# Antibody Fv variants against ribosomal protein uS17

The target was uS17, a protein of the small ribosomal subunit, from the Parcubacteria group. Its site was a surface of β-strands and an adjoining loop, with hydrophobic patches bordered by charged and polar residues.

Target sequence: MKNTKESQSTTVKSTAKKRQFTGVVESVSESKTIRVRVKTQKMHKKYRKQYTESTKYAVHDEKEQAIIGNTVVFEECRPLSKSKRWRLISVIS

Starting Fv: VH: EVQLVQSGAEVKKPGSSVKVSCKASGGTISNAEISWVRQAPGQGLEWMGAIILTIDKTNYAQKFQGRVTITADESTSTAYMELSSLRSEDTAVYYCARLDLQIPGPEYWGQGTLVTVSS VL: NFMLTQPHSVSESPGKTVTISCTRSSGSIASQPVQWYQQRPGSAPTTVIYENDKRASGVPDRFSGSIDSSSNSASLTISGLKTEDEADYYCQSVDKRTAEAIFGGGTKLTVL

Modelled complex:
């Protein structure tokens, strides 16, 4: 009986880009969950004035590597829980 | 582009307090971390604490807990460090450093403020 | 807090290469980003390397940073040494347990 091993395909799956954000860790009190603040400066066209939008995300940190005050990159992922659709990619500062 | 300009040198007596200012010109501090680092004569760098304006959080080195207060005024783009109960060993150059927390990049440092504590 | 240990001094001739080590005493060097600062005599520190291996703007490409998990250390490598590279160099990371920034003791680089 001949055992033939075909080389595994090295096909790189080009998937749709997942949304990525950069923000500051605000809370780490939950197991494997960090709360990340993303601030964005915007221009109000009518009043020609800058203002800040601020959004907080629940981000999965499997290795518990992030601390409060870290700047992190995180991305969209399959839901890990009811409110957790984001995962930590890297700590950048 | 962003420059940090600190307040001038000060001579203080033991037991008094000092408040050093750090003004960011050419930018804001609203999404930034401002750190305070000191250097005694002939010594290395020593972190004192930081304010992270993005999340309204202040962190202090345990060594300085209870003696240091770090604040900021976003409307003037100025951070402050106040050190109380001064001792002769607090004689040092005090630096501020700014890190932009939106865009990855290096910290930028102020020119330093010499604080001399002598009787 | 962990300690970051650097050699007190290093020296090397112009045109040569020097490596300054930064060894972390406990916990992984890879757990938090490492920065490197240059301080010339009488001047404020300036950032040379951030995020382990990224050069700050205006820093020549002869400066490079790296980390090595097996030795639990970071390294600053300066090739093609010039007399203007003569300075004190500090590594820095964060202690995850205390959220404190930790500096190495500093290394005096002499270019002979």
């Amino acid at each position: 009986m001949k055992n033939t091993k075909e080389s595994q395909s090295t096909t790189v799956k080009s998937t749709a880009k997942k949304r990525q954000f950069t923000g500051v860790v605000e809370s780490v009190s939950e197991s494997k969950t960090i709360r990340v603040r993303v601030k964005t400066q915007k221009m109000h066209k009518k009043y020609r004035k800058q203002y800040t939008e601020s959004t907080k995300y629940a981000v999965h940190d499997e290795k518990e590597q992030a601390i409060i005050g870290n700047t992190v990159v995180f991305e969209e992922c399959r839901p890990l829980s009811k409110s957790k659709r984001w995962r930590l990619i890297s700590v950048i500062s | 582009e962003v420059q940090l300009v600190q307040s001038g040198a000060e001579v203080k007596k033991p037991g008094s307090s000092v408040k050093v200012s750090c003004k960011a010109s050419g930018g804001t501090i609203s999404n930034a971390e401002i750190s305070w680092v000191r250097q005694a004569p002939g010594q290395g760098l020593e972190w004192m604490g930081a304010i992270i304006l993005t999340i309204d959080k202040t962190n202090y080195a345990q060594k300085f807990q209870g003696r240091v207060t770090i604040t900021a005024d976003e409307s003037t783009s100025t951070a402050y460090m106040e050190l109380s109960s001064l001792r002769s060993e607090d004689t040092a150059v005090y630096y501020c450093a700014r890190l932009d927390l939106q865009i990855p990049g290096p910290e930028y440092w102020g020119q330093g403020t010499l604080v001399t504590v002598s009787s | 807090n962990f300690m970051l240990t650097q050699p007190h001094s290093v020296s090397e001739s112009p045109g040569k290469t020097v490596t300054i080590s930064c060894t972390r005493s406990s916990g992984s060097i890879a757990s938090q980003p490492v920065q490197w600062y240059q301080q010339r005599p009488g001047s404020a520190p300036t950032t040379v390397i951030y995020e382990n291996d990224k050069r700050a703007s205006g820093v020549p490409d002869r400066f490079s940073g790296s980390i090595d998990s097996s030795s639990n250390s970071a390294s600053l490598t300066i090739s093609g040494l010039k007399t203007e590279d003569e300075a004190d160099y500090y590594c820095q990371s964060v202690d995850k347990r205390t959220a404190e920034a930790i500096f190495g003791g500093g290394t005096k680089l002499t270019v002979l």

HC and LC mark the binder's heavy and light chains, and numbering runs sequentially along each chain. Binding was never measured, and all structures and outcomes here were computed predictions.

In the starting model, HC CDR1 and CDR2 lay against target V24, E26, R37, K39, I68 and G69, while HC CDR3 reached target V24 and I92. The LC met the target's loop around Q65 and its C-terminal residues, V91 to S93. Each trial was compared with the current lead, initially this design.

## Trial 1: HC N31Q/L99H and LC E51Y

HC N31Q/L99H with LC E51Y was predicted to bind more weakly. In the current lead, HC N31 rested against target K39, HC L99 grazed target S93, and LC E51 lay on target I92. The variant could not be placed reliably, so its contacts offered no explanation, and it was dropped.

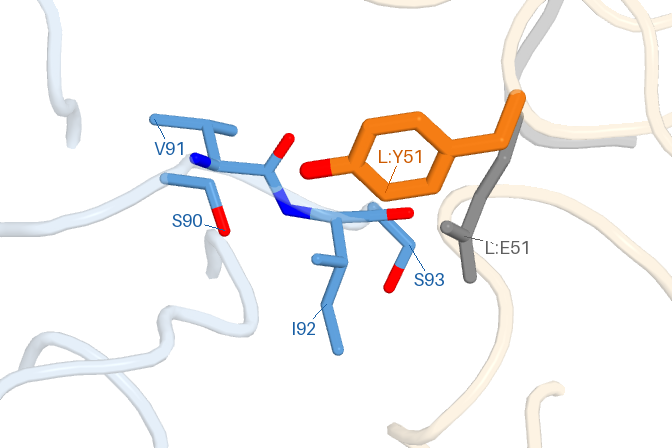
LC E51Y overlaid on the earlier pose, with the old side chain gray, the new one orange and target S90 to S93 blue. Here and below, any dashes link polar atoms that lie close in one sampled model; a bond that most other predictions lack is treated as absent in the text.

## Trial 2: HC I52P

HC I52P was expected to reduce affinity and was not kept. The isoleucine had covered target G69, where the lack of a side chain allows a close approach. No dependable pose emerged with proline, which may have covered that spot poorly or distorted the CDR2 backbone.

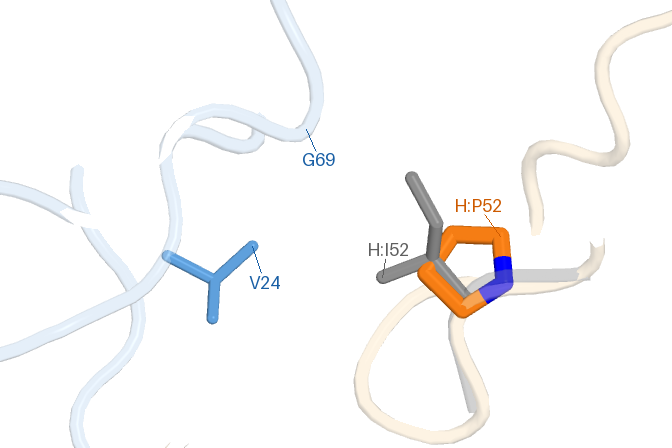
HC I52P overlaid on the earlier pose, beside target V24 and G69.

## Trial 3: HC I52L/T54L/K57R

HC I52L/T54L/K57R was predicted to be neutral, leaving the current lead in place. HC L52 and R57 still met target G69 and I68, respectively. HC L54 lost the threonine's backbone hydrogen bond to target K39 but added packing against target R37. As the pose shifted, HC L101 gained a backbone hydrogen bond to target T71 and HC Q102 reached target K39, so gains and losses may have balanced.

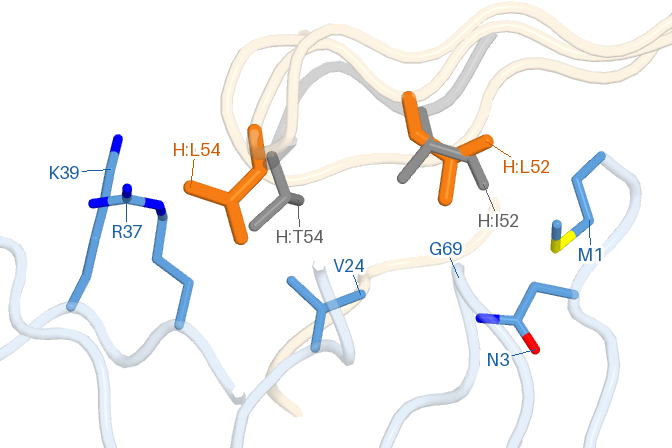
HC I52L/T54L with the old binder overlaid on the new pose, near target V24, R37, K39 and G69.

## Trial 4: HC N31D/L99R

HC N31D/L99R was predicted to bind far more tightly and became the current lead. HC D31 turned simple packing against target K39 into a salt bridge. Where HC L99 had only brushed target S93, arginine packed against it and hydrogen-bonded to target T71, S93 and the G69 backbone. Its long reach and multiple donors plausibly suited this cluster of oxygen atoms, although neither mutation was tested alone.

The pose also moved. HC L101 gained a backbone hydrogen bond to target T71, HC Q102 settled on target G23 and V38, and HC T54 left target V24.

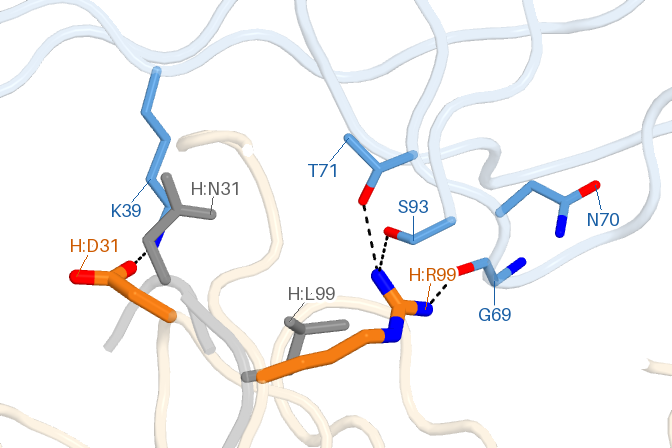
HC N31D/L99R with target K39, G69, N70, T71 and S93.

## Trial 5: HC S30E/P104W

HC S30E/P104W was predicted to be strongly deleterious and was discarded. HC S30 had been at the fringe of target K39, while HC P104 sat against target I92. The variant had no reliable pose. Tryptophan may have been too bulky, or the proline may have shaped CDR3, but the glutamate could also have contributed.

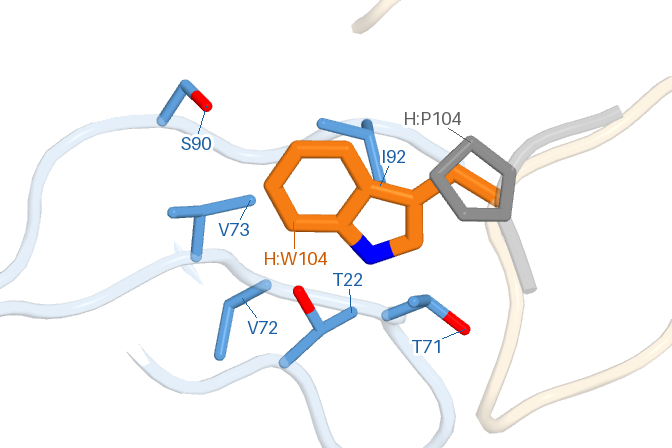
HC P104W overlaid on the earlier pose, near target T22, T71, V73 and I92.

## Trial 6: HC L101T and LC P33F/A99N

Combining HC L101T with LC P33F/A99N was expected to reduce affinity greatly, so the current lead stood. HC T101 kept the leucine's contacts with target V24 and T71. LC F33 lay on target S93, whereas the proline had covered V91 and I92. LC N99 replaced a faint contact with target I67 by a hydrogen bond to the I68 backbone. In the shifted pose, HC I52 and K57 came off target G69 and I68, and lost packing probably outweighed the gains.

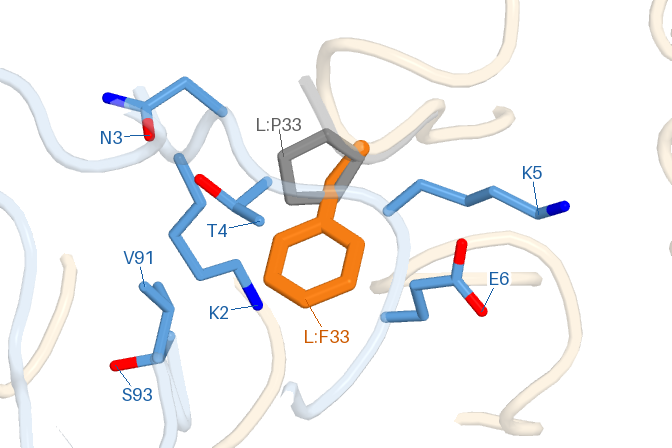
LC P33F with the old binder overlaid on the new pose, near target K2 to E6, V91 and S93.

## Trial 7: LC Q32F

With LC Q32F alone, the Fv was predicted to bind far more weakly, and the mutation was rejected. The glutamine had hydrogen-bonded to target N70 and the Q65 backbone. A phenyl ring cannot make those bonds, and no trustworthy pose was obtained, suggesting that the amide anchored the LC to this loop.

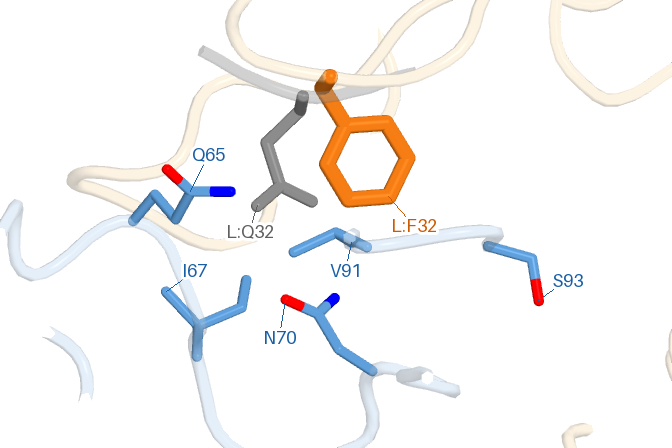
LC Q32F with target Q65, I67, N70, V91 and S93.

## Trial 8: HC T54E

HC T54E was expected to enhance affinity and joined HC N31D/L99R in the current lead. The threonine had by now only skimmed target K39. Glutamate packed along target R37 and K39 and formed a salt bridge with K39. Leucine had also reached both residues in the neutral combination of trial 3, so the negative charge was the likelier source of the gain.

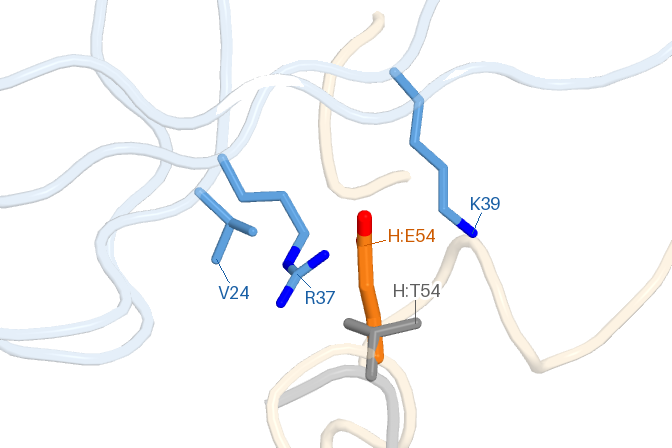
HC T54E with target V24, R37 and K39.

## Trial 9: HC D100S/Q102L and LC S31G

For HC D100S/Q102L with LC S31G, much weaker binding was predicted, and none was kept. HC Q102 had hydrogen-bonded to the backbone of target T22 and K39 and lain across T22, G23 and K39. Leucine retained only the K39 packing, the most visible loss. HC position 100 stayed marginal to target T71, while LC G31 gained a backbone hydrogen bond to target Q65. Either of those mutations might still have unsettled its loop.

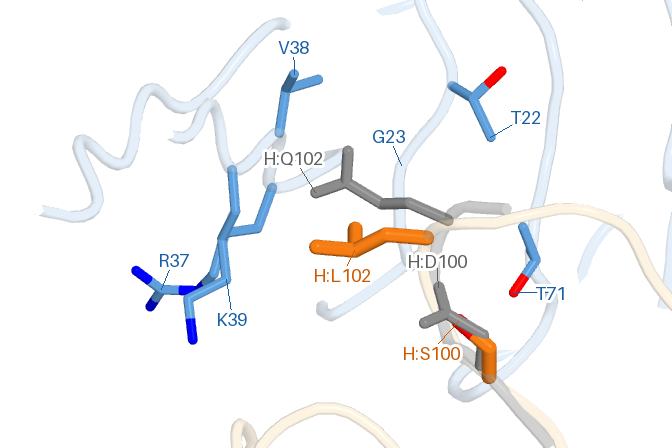
HC D100S/Q102L with target T22, G23, K39 and T71.

## Trial 10: HC R99L/P104S and LC E51D

HC R99L/P104S with LC E51D was predicted to be highly deleterious and was set aside. It removed the arginine that bonded to target G69, T71 and S93, and altered HC P104 and LC E51, both of which had touched target I92. The arginine was a likely factor, but no credible pose was available to check this.

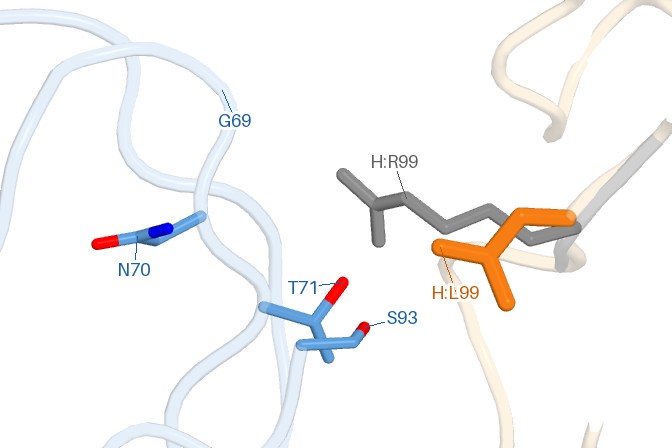
HC R99L overlaid on the earlier pose, beside target G69, N70, T71 and S93.

## Trial 11: HC I55T and LC V94A

Pairing HC I55T with LC V94A was expected to reduce affinity sharply, and the current lead was retained. HC I55 had covered target V24 and E26, whereas threonine merely grazed target R37. LC position 94 hardly met target I67 in either form. The pose shifted, and packing by HC I52, E54 and K57 was lost despite new contacts elsewhere. The smaller, polar threonine may have loosened the seating of CDR2.

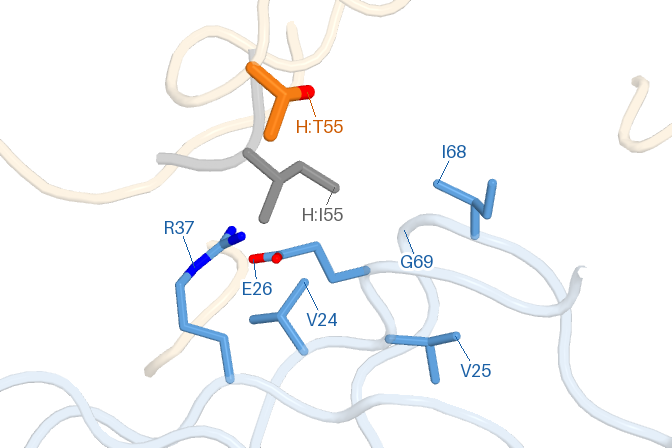
HC I55T with target V24, E26, R37, I68 and G69.

## Trial 12: HC I55V and LC Q32F/K96V

HC I55V with LC Q32F/K96V was predicted to bind far more weakly and went no further. HC V55 kept target E26 but traded V24 for I68. LC F32 lay on target V91 and S93, without the glutamine's bonds to Q65 and N70. LC V96 lost the lysine's bond to the target E64 backbone and scarcely reached Q65 and I67. Release of this target loop probably contributed to the decline.

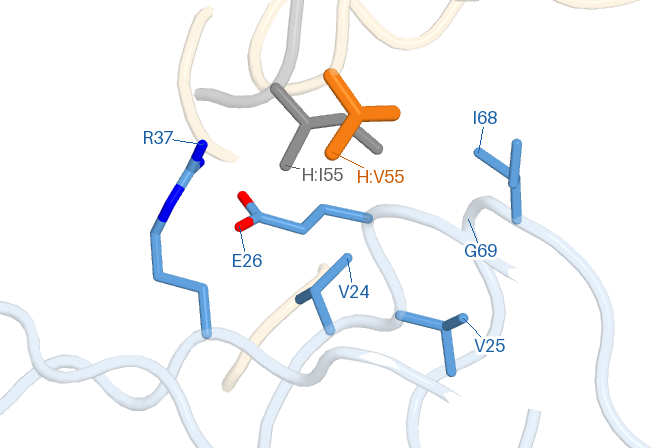
HC I55V with target V24, E26, R37, I68 and G69.

## Trial 13: HC T28S/S30R/Q102F

HC T28S/S30R/Q102F was predicted to be beneficial, and all three mutations entered the current lead. HC F102 gave up the glutamine's bonds to the target T22 and K39 backbone and spread over G23, V24, V38 and K39. A flat ring plausibly suited the surface left open by the glycine. Before and after, HC position 28 made no lasting contact and position 30 only brushed target K39, making the phenylalanine the likeliest contributor, though it was not isolated.

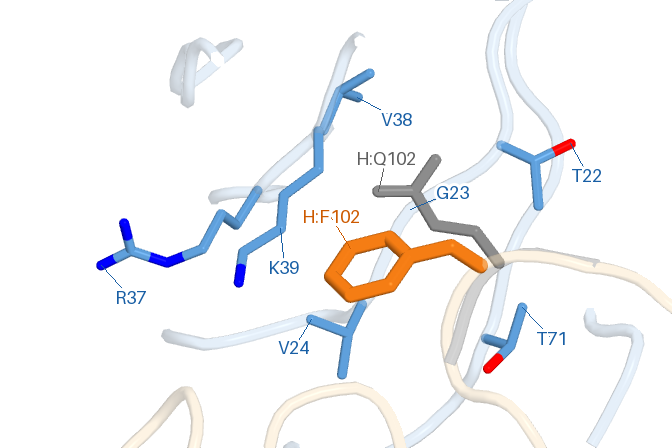
HC Q102F with target T22, G23, V24, V38 and K39.

## Trial 14: HC R99L/D100T and LC Q32D

HC R99L/D100T with LC Q32D was expected to reduce affinity severely and was not adopted. HC D100 had been peripheral to target T71, but HC R99 and LC Q32 had supplied hydrogen bonds around target G69 to T71. The variant yielded no reliable pose, consistent with losing both polar anchors.

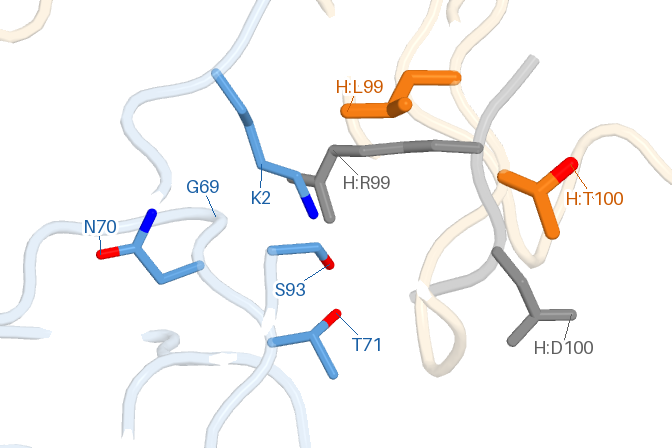
HC R99L/D100T with target G69, N70, T71 and S93.

## Trial 15: LC E51Y

On its own, LC E51Y was predicted to be neutral, and the glutamate stayed. Tyrosine lay against target I92 just as glutamate had. This hinted that the HC mutations caused the decline in trial 1, although the background had since changed.

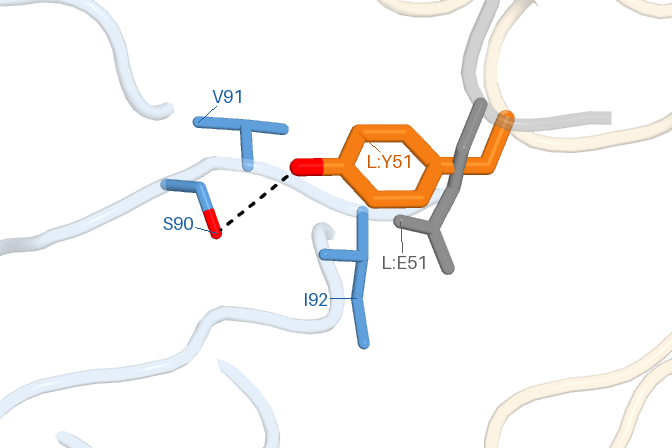
LC E51Y with target S90, V91 and I92.

## Trial 16: LC S31G/P33H/K96P

LC S31G/P33H/K96P was predicted to bind much more weakly and was dropped. LC G31 lost a faint contact with target Q65. LC H33 hydrogen-bonded to the target I92 backbone but no longer covered V91. LC P96 lost the lysine's hold on target E64 and Q65 and only grazed I67. The unchanged LC Q32 also lost its hydrogen bonds, suggesting that the disruption spread to neighbouring residues.

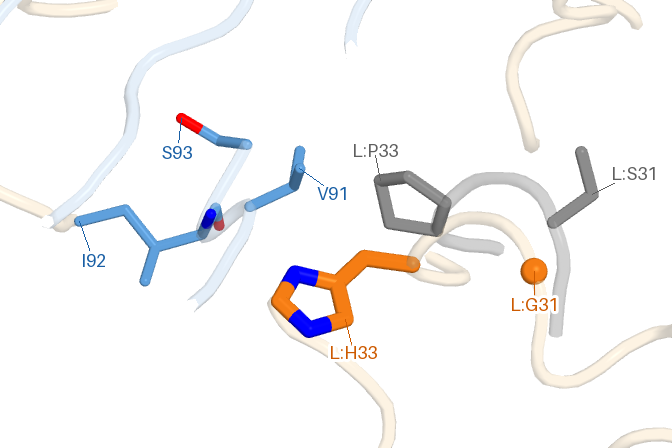
LC S31G/P33H with target V91, I92 and S93.

## Trial 17: LC E51R

LC E51R was expected to leave affinity about the same and was not carried forward. Arginine still rested on target I92, although HC F102 lost contact with target V38. With acidic, aromatic and basic residues faring alike, charge appeared unimportant here.

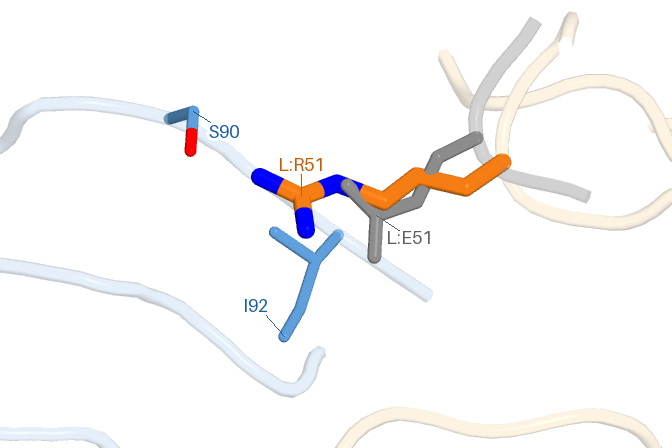
LC E51R with target S90 and I92.

## Trial 18: HC F102Q and LC P33I

HC F102Q with LC P33I was predicted to be deleterious, so the current lead remained. HC Q102 regained its bonds to the target T22 and K39 backbone but lost the ring's packing on V24 and V38. LC I33 covered target V91 and I92 as proline had. The result fitted a preference for phenylalanine, though replacing the proline might also have carried a cost.

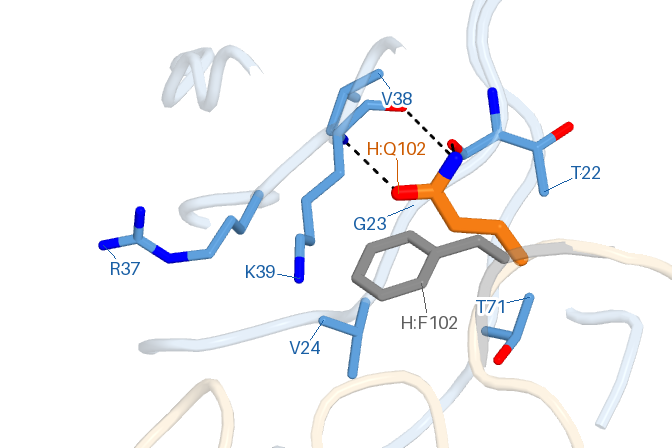
HC F102Q with target T22, G23, V24, V38 and K39.

## Final design: HC T28S/S30R/N31D/T54E/L99R/Q102F

The best design came from trial 13 and included the mutations of trials 4 and 8, with the LC unchanged. It was predicted to bind far more tightly than the start. In its confidently modelled interface, HC E54 formed salt bridges with both target R37 and K39.

Final Fv: VH: EVQLVQSGAEVKKPGSSVKVSCKASGGSIRDAEISWVRQAPGQGLEWMGAIILEIDKTNYAQKFQGRVTITADESTSTAYMELSSLRSEDTAVYYCARRDLFIPGPEYWGQGTLVTVSS VL: NFMLTQPHSVSESPGKTVTISCTRSSGSIASQPVQWYQQRPGSAPTTVIYENDKRASGVPDRFSGSIDSSSNSASLTISGLKTEDEADYYCQSVDKRTAEAIFGGGTKLTVL

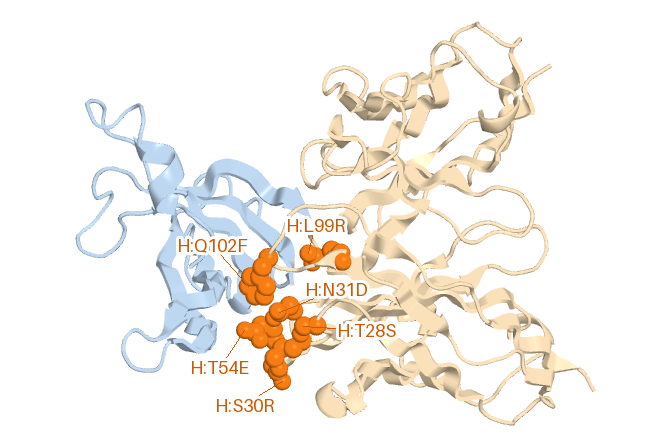
The whole final complex, with the target pale blue, the binder pale orange and side chains that differ from the start as orange spheres.

## What the predictions favored

The predictions favored acidic side chains at HC 31 and 54, facing the target's basic patch around K39, and arginine at HC 99 to bond with target G69, T71 and S93. Hydrophobic packing surrounded these contacts: an aromatic ring at HC 102 over target G23 and V24, isoleucine at HC 55 and leucine at HC 101 on target V24, and isoleucine or leucine at HC 52 on target G69. On the LC, they favored Q32 and K96 for hydrogen bonding to the target's loop at E64 and Q65. LC 51 tolerated varied long side chains against target I92.

The clearest substitutions to avoid were proline at HC 52 and phenylalanine at LC 32, each predicted to weaken binding on its own. Shortening HC I55, HC R99 or LC K96, or replacing HC P104 or LC P33 beside target I92, was also disfavored, although that evidence came only from combined mutations.